The target is an SCP2 sterol-binding domain-containing protein from Bacteroidota: MDVKKFLFDLPNKANPDVLEGMSTLFHFDVADAGQFTVQLENGKLSVTEGFSGEPSCKVTTSAESFSKLISGDLNPMMAMMTGKLKISNPGEMLKYAKVFGLM

Our starting antibody Fv, with heavy (HC) and light (LC) chains each numbered sequentially, is: VH: QVQLVQSGAEVKKPGSSVKVSCKASGGSFSNHIFSWVRQAPGQGLEYLGWIYPKNGNKKYNEKFKGRVTITADKSTSTAYMELSSLRSEDTAVYYCARGEREDEYDFLLFYYWGQGTMVTVSS VL: DVVMTQSPLSLPVTLGQPASISCRSSQSLEDVAPFADLYWFQQRPGQSPRRLIYKISKRDSGVPDRFSGSGSGTDFTLKISRVEAEDVGVYYCMQAFLMRFTFGQGTKLEIK

Here is the predicted structure of the unmutated complex.
Amino acid sequence: MDVKKFLFDLPNKANPDVLEGMSTLFHFDVADAGQFTVQLENGKLSVTEGFSGEPSCKVTTSAESFSKLISGDLNPMMAMMTGKLKISNPGEMLKYAKVFGLM
Amino acid sequence: QVQLVQSGAEVKKPGSSVKVSCKASGGSFSNHIFSWVRQAPGQGLEYLGWIYPKNGNKKYNEKFKGRVTITADKSTSTAYMELSSLRSEDTAVYYCARGEREDEYDFLLFYYWGQGTMVTVSS
Amino acid sequence: DVVMTQSPLSLPVTLGQPASISCRSSQSLEDVAPFADLYWFQQRPGQSPRRLIYKISKRDSGVPDRFSGSGSGTDFTLKISRVEAEDVGVYYCMQAFLMRFTFGQGTKLEIK
């Protein structure tokens, strides 16, 4: 799986009516794939390369682990317990996990 | 065949510490989650914390954070739980438990259990 | 924190009859899956706990098929289709959520 392609495709999958009034900013630090900012503001979902803004949640993983999480080949609770996935704000992640394809 | 053998019963004074060991045999040690649970006399089960020995990753029940320390020694295949500043309400049987893997990517909890270690805190 | 509430806390059952134990969580498992899971344990008198059910409804190897788990959302049930003498003990549900574990209070099953 191409991690960058997956993340940049997220705005094409979003339903802006469901996301209206929501605001969040995530940093994705994905080893071997890059660093990304994913922002949701007033129903608009955007993705850029690099870290910008103040994140509500930072996700740290590898390209391999990210691909397996999205495909369902790696359980996210196991990934967290074994150190393959680090999430700075789990509550924020849960709130938006479906938007990011982790649920 | 996996077995978890815990250290023997202990009698402690208030304010002291106890360290319970859990020696694993019959399987791999470092690639499984080890958890600690206690049971006060006549009471239910209460989670204390867990450790992943391969990298030392761990989490404690917030009720006990600051008093509980969970460690693992890969060279002896032994997990440890230490509880400090003991009080009479810490009197309980303390269990270790090990998870298992359902497959390469799925992890399950609390399959193998130690025999329990009675810790009695009295003046 | 998730709270797990079991009912009944005491369950006298006639030998050979069915038994049903309820567990309710303060948080929906569907809303947080796959970051959550639900387990059932049996603790016979004087023994360590034994895992019976994982992932709500899956029996562990060696657990008799008279035990079944079910449920969704916040409501989960452990059923024993025909209670045997060896089933005496205390039954616990447990939710694992974001690497934290919460047990219900336990249900004491007795033969009357």

Every structure and every change in binding here is predicted, and none is measured.

## Variant 1: HC 101

With HC Arg101 swapped to Tyr, predicted binding stays about level. The arginine only grazes target Met78, while the ring rests against it. Elsewhere, HC Leu109 meets target Met81 and HC Tyr105 leaves target Lys68, so perhaps gains and losses cancel. We keep the start as the parent sequence.

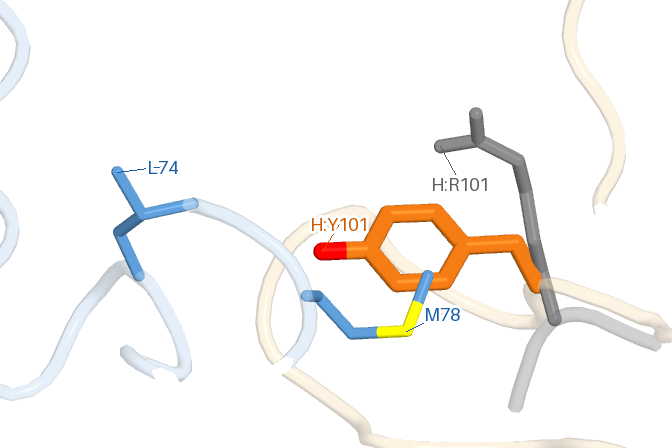
HC Arg101 to Tyr near target Leu74 and Met78, with the old side chain gray, the new one orange and the target's residues blue. Only one of the repeated predictions is pictured each time, with dashes for its possible hydrogen bonds; a bond that most other predictions lack is treated as absent in the text.

## Variant 2: HC 52 and 57

Swapping HC Tyr52 to Leu and HC Asn57 to Met yields a binder expected to grip far less firmly than the parent sequence. Tyr52 lies against target Thr82, and Asn57 hydrogen-bonds to the backbone of target Met81. Methionine cannot replace that bond, but this variant has no reliable placement on the target, and we cannot divide the blame. We drop both swaps.

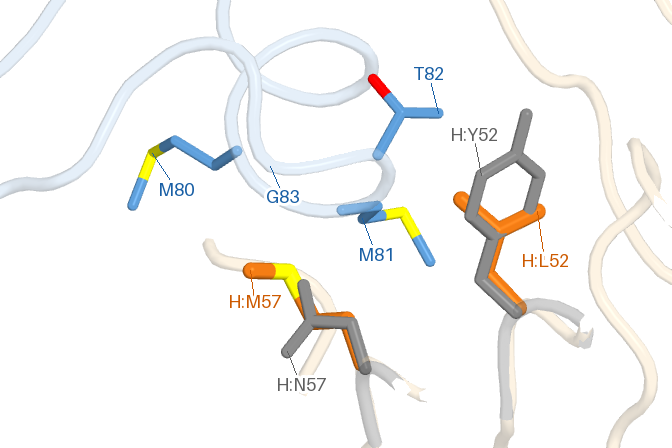
HC Tyr52 to Leu and Asn57 to Met, overlaid on the parent's pose near target Met81 and Thr82.

## Variant 3: LC 33 and 35

If we introduce LC Ala33 to Gly and LC Phe35 to Trp, modelled binding improves. Position 33 just brushes target Met103 either way. Tryptophan keeps phenylalanine's contacts with target Pro76, Met80 and Leu94, trades Met103 for Ile87 and Met93, and hydrogen-bonds to the Leu102 backbone. A larger ring with an NH donor plausibly suits this greasy patch, though neither swap is tested alone. Both go forward.

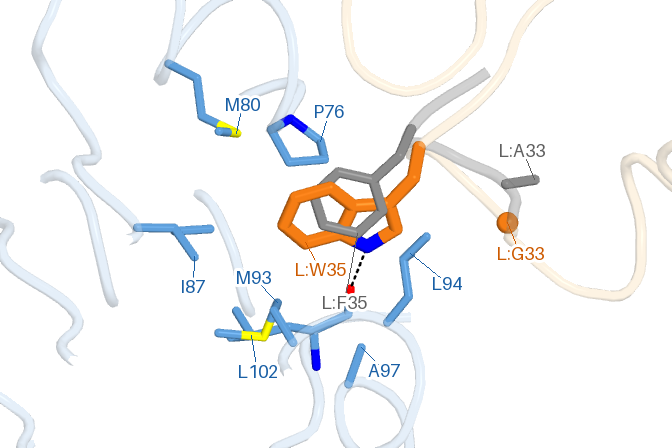
LC Ala33 to Gly and Phe35 to Trp, with target Pro76, Met80, Ile87, Met93, Leu94 and Leu102.

## Variant 4: HC 55

For predicted binding, HC Asn55 to Arg is very harmful. The small amide hydrogen-bonds to the backbone of target Thr82, and a long, charged arginine may not fit that geometry. Its actual contacts are unclear, because the modelled complex is uncertain. We keep asparagine.

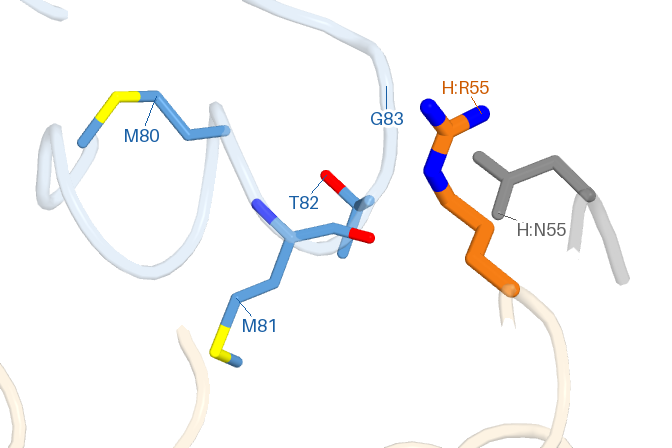
HC Asn55 to Arg beside target Met80 through Gly83.

## Variant 5: LC 32

With LC Val32 to Phe in place, computed binding falls. Both side chains lean on target Leu94, but nearby LC Trp35 now touches target Met103 and loses its bond to target Leu102. The extra bulk may be nudging the tryptophan, and valine stays.

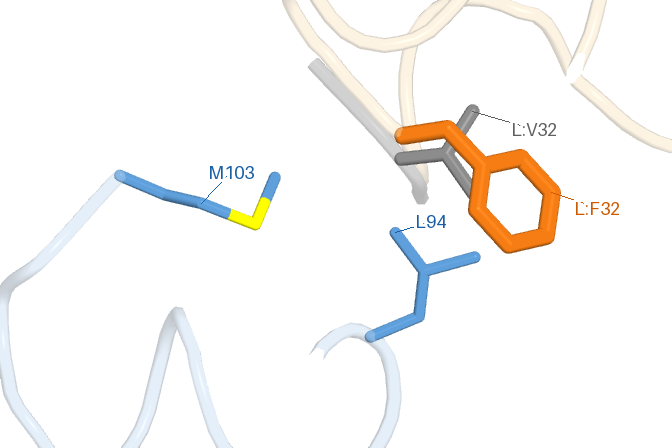
LC Val32 to Phe near target Leu94 and Met103.

## Variant 6: LC 99

LC Met99 to Glu yields a binder predicted to hold the target more firmly than the parent sequence does. Methionine touches target Met77, Met80 and Met81, whereas glutamate keeps only Met80. LC Trp35 also reaches target Leu85, so the interface may settle differently, but these contacts don't really explain why a charge helps. Glu99 joins the parent sequence.

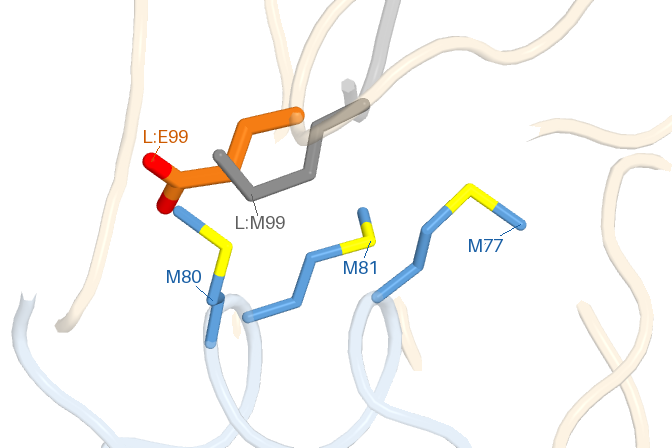
LC Met99 to Glu beside target Met77, Met80 and Met81.

## Variant 7: HC 107

If we swap HC Phe107 to Tyr, binding is expected to stay about the same. Phenylalanine sits on target Met78, and tyrosine adds Asn75, Met77 and Met81. Meanwhile, HC Tyr105 stops resting on target Lys68, which may offset the wider footprint. The parent sequence stands.

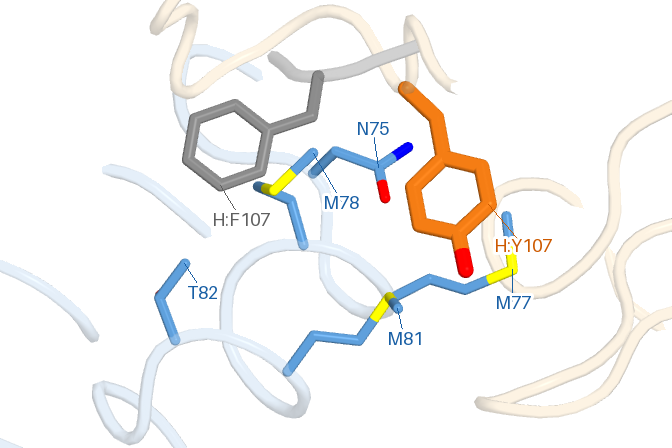
HC Phe107 to Tyr among target Asn75, Met77, Met78 and Met81.

## Variant 8: HC 52 and LC 34

For modelled binding, pairing HC Tyr52 to Lys with LC Pro34 to Glu is severely damaging. Lysine still meets target Thr82. Glutamate keeps target Pro76 and hydrogen-bonds to Asn75, but gives up Met103. LC Val32 also leaves target Leu94, and LC Trp35 loses its backbone bond. Removing proline may loosen this loop, although the lysine could contribute too. We keep neither.

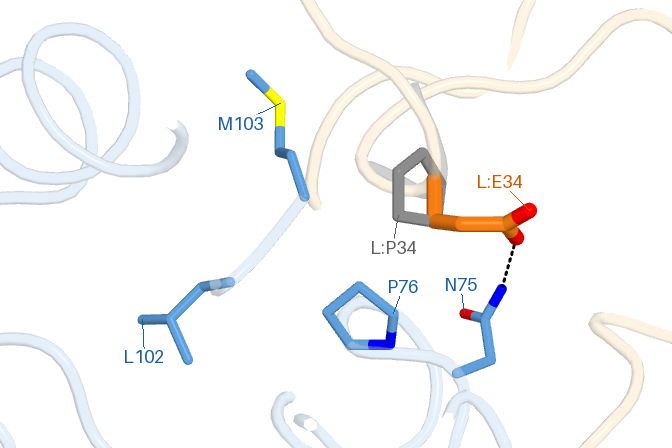
LC Pro34 to Glu near target Asn75, Pro76, Leu102 and Met103.

## Variant 9: HC 107 and LC 34

With HC Phe107 to Ser and LC Pro34 to Gly in place, predicted binding drops. Serine still contacts target Met78, but glycine only skims target Asn75, Pro76 and Met77. HC Glu104 gains contacts with target Leu74 and Asn75, while HC Tyr105 comes off target Lys68. LC Trp35 again loses its bond, suggesting that proline's rigidity helps position it. We set this pair aside.

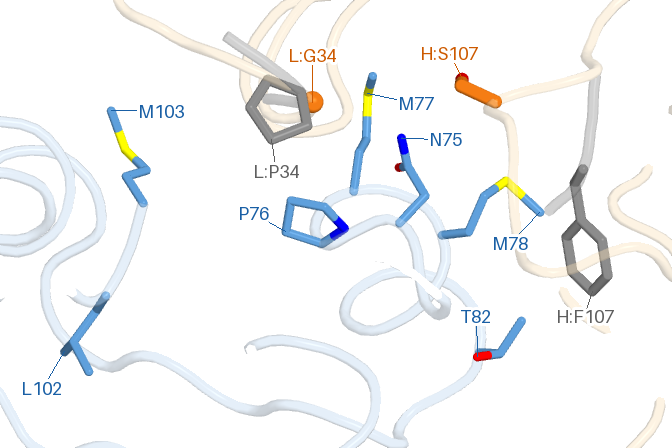
HC Phe107 to Ser and LC Pro34 to Gly, with target Asn75 through Met78, Leu102 and Met103.

## Variant 10: HC 57 and 107

HC Asn57 to Tyr plus HC Phe107 to Tyr gives a far weaker computed grip than the parent sequence. There, Asn57 bonds to the backbone of target Met80 and Met81, and Phe107 touches target Met78. The variant has no trustworthy pose for comparison. Since Tyr107 alone is roughly neutral, replacing the compact amide with a ring is the likely problem. Neither swap stays.

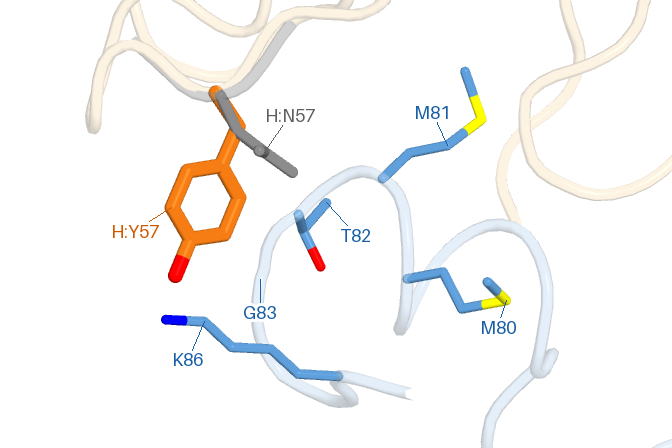
HC Asn57 to Tyr, overlaid on the parent's pose near target Met80 through Gly83.

## Variant 11: HC 105 and 107

If we bring in HC Tyr105 to Lys and HC Phe107 to Pro, predicted binding strengthens. Tyrosine engages target Lys68, Asp73 and the Asn75 backbone, while lysine hardly reaches the target. Proline, however, covers target Asn75 and Met77 as well as Met78. And notice HC Glu104, which settles on target Leu74 and takes over the backbone bond to Asn75. The loop appears to reseat itself, though we can't credit either swap alone. We carry both forward.

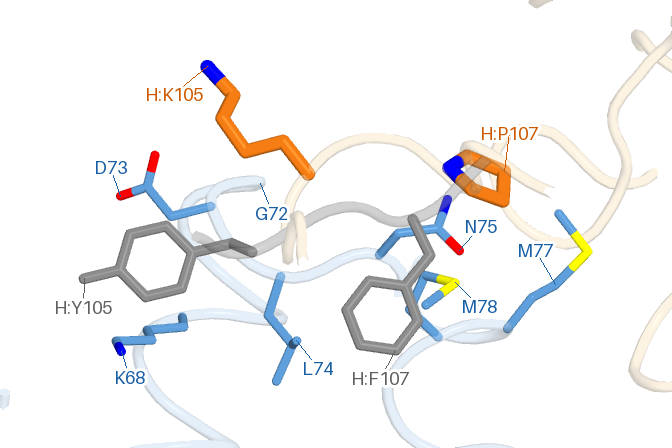
HC Tyr105 to Lys and Phe107 to Pro, with target Lys68, Asp73, Leu74, Asn75, Met77 and Met78.

## Variant 12: HC 55 and 107

For computed binding, HC Asn55 to Gly with HC Pro107 to Ser is harmful. Glycine loses the bond to target Thr82, and serine scarcely touches proline's former partners. HC Leu109 gains target Met78, but HC Asn57 loses its bond to target Met81, and LC Val32 leaves target Leu94. Both swaps may add unwanted flexibility, and we discard them.

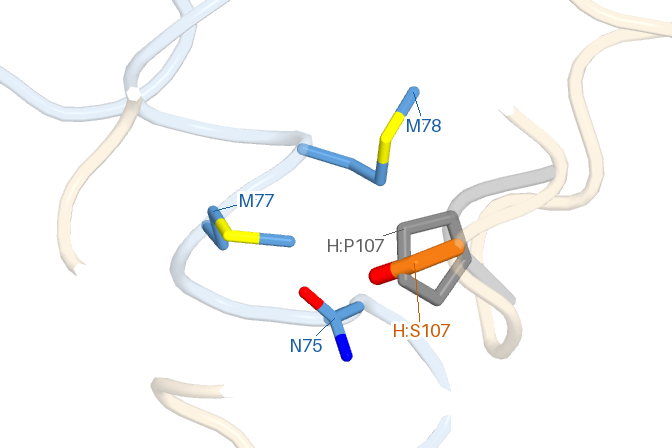
HC Pro107 to Ser beside target Asn75, Met77 and Met78.

## Variant 13: HC 52 and LC 33

With HC Tyr52 to Ala and LC Gly33 to Ile, modelled binding holds roughly steady. Alanine gives up target Thr82 and only brushes Met81, while isoleucine, like glycine, grazes target Met103. HC Glu104 trades its salt bridge with target Lys68 for contacts with Thr82 and Lys84, perhaps compensating for the missing ring. The parent sequence is unchanged.

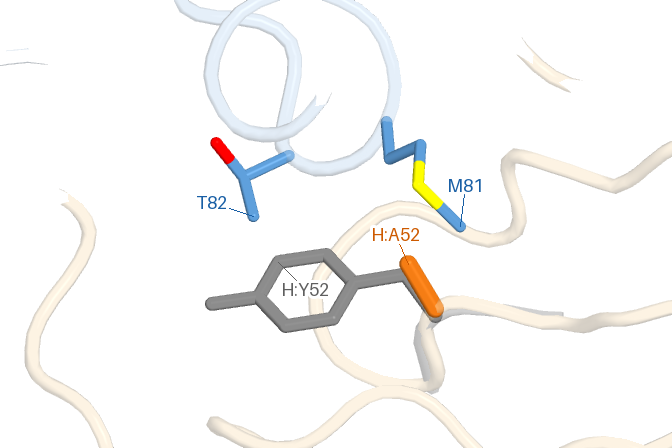
HC Tyr52 to Ala near target Met81 and Thr82.

## Variant 14: LC 98

LC Leu98 to Asp yields a binder expected to hold on less firmly than the parent sequence. Leucine nestles against target Met80, Pro90 and Leu94, whereas aspartate only just reaches Pro90, and LC Trp35 loses its backbone bond. Despite some new packing elsewhere, a short, charged group seems ill suited to this nonpolar surface. Leucine stays.

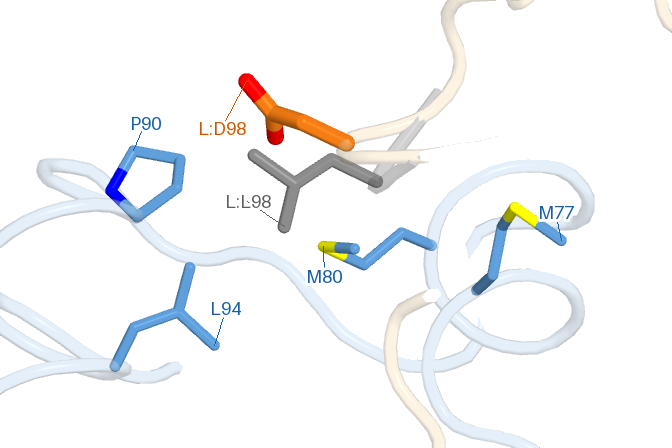
LC Leu98 to Asp among target Met77, Met80, Pro90 and Leu94.

## Variant 15: LC 31

If we swap LC Asp31 to Thr, predicted binding hardly moves. Either residue makes only glancing contact with target Met103, so the charge probably matters little here. We retain aspartate.

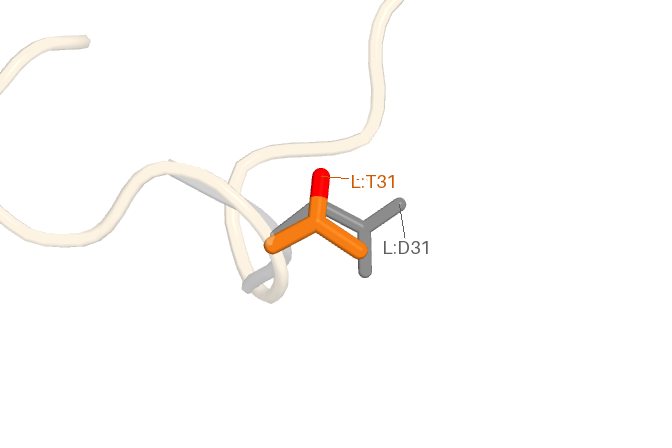
LC Asp31 to Thr, with no target residue close enough to draw.

## Variant 16: HC 105 and LC 99

For modelled binding, HC Lys105 to Tyr with LC Glu99 to Phe is detrimental. Tyrosine rests on target Asp73, which lysine merely grazes, and phenylalanine touches target Met81 in addition to Met80. These added contacts don't explain the loss, and we adopt neither swap.

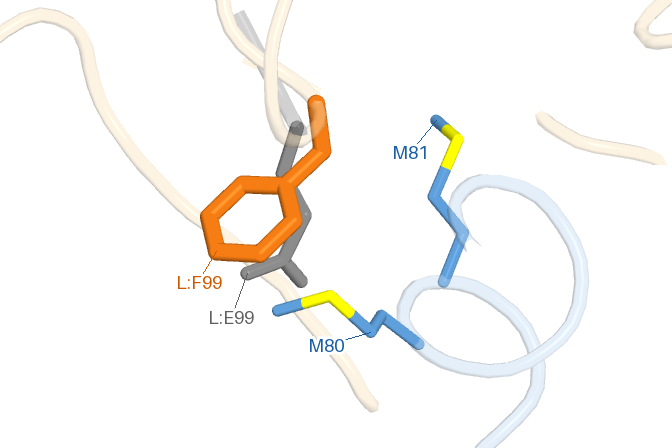
LC Glu99 to Phe beside target Met80 and Met81.

## What this target wants

Our best design is variant 11, predicted to bind far better than the start. It carries LC Gly33, Trp35 and Glu99 with HC Lys105 and Pro107: VH: QVQLVQSGAEVKKPGSSVKVSCKASGGSFSNHIFSWVRQAPGQGLEYLGWIYPKNGNKKYNEKFKGRVTITADKSTSTAYMELSSLRSEDTAVYYCARGEREDEKDPLLFYYWGQGTMVTVSS VL: DVVMTQSPLSLPVTLGQPASISCRSSQSLEDVGPWADLYWFQQRPGQSPRRLIYKISKRDSGVPDRFSGSGSGTDFTLKISRVEAEDVGVYYCMQAFLERFTFGQGTKLEIK

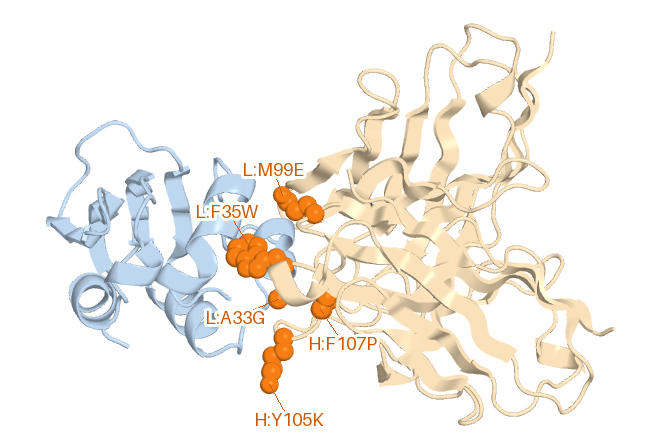
The final complex, with the target pale blue, the binder pale orange and side chains that differ from the start as orange spheres.

So what do the predictions favor? First, nonpolar cover for the target's helical patch around Pro76, Met80 and Leu94. That means a large ring with a hydrogen-bond donor at LC 35, leucine at LC 98, a compact valine at LC 32 and probably proline at LC 34. HC Ile33, HC Trp50 and LC Phe101 surround target Met81, though no swap tests them.

Second, they favor small amides at HC 55 and 57, bonding to the target's backbone at Thr82 and Met81. Third, they favor HC Lys105 and Pro107 together, with HC Glu104 bonding to target Asn75 and forming salt bridges to Lys68 and Lys84.

The predictions argue against bulk at LC 32, long or bulky replacements for those asparagines, and aspartate at LC 98. They also warn against adding contact for its own sake, since at LC 99 they prefer glutamate to a methionine that touches more of the target.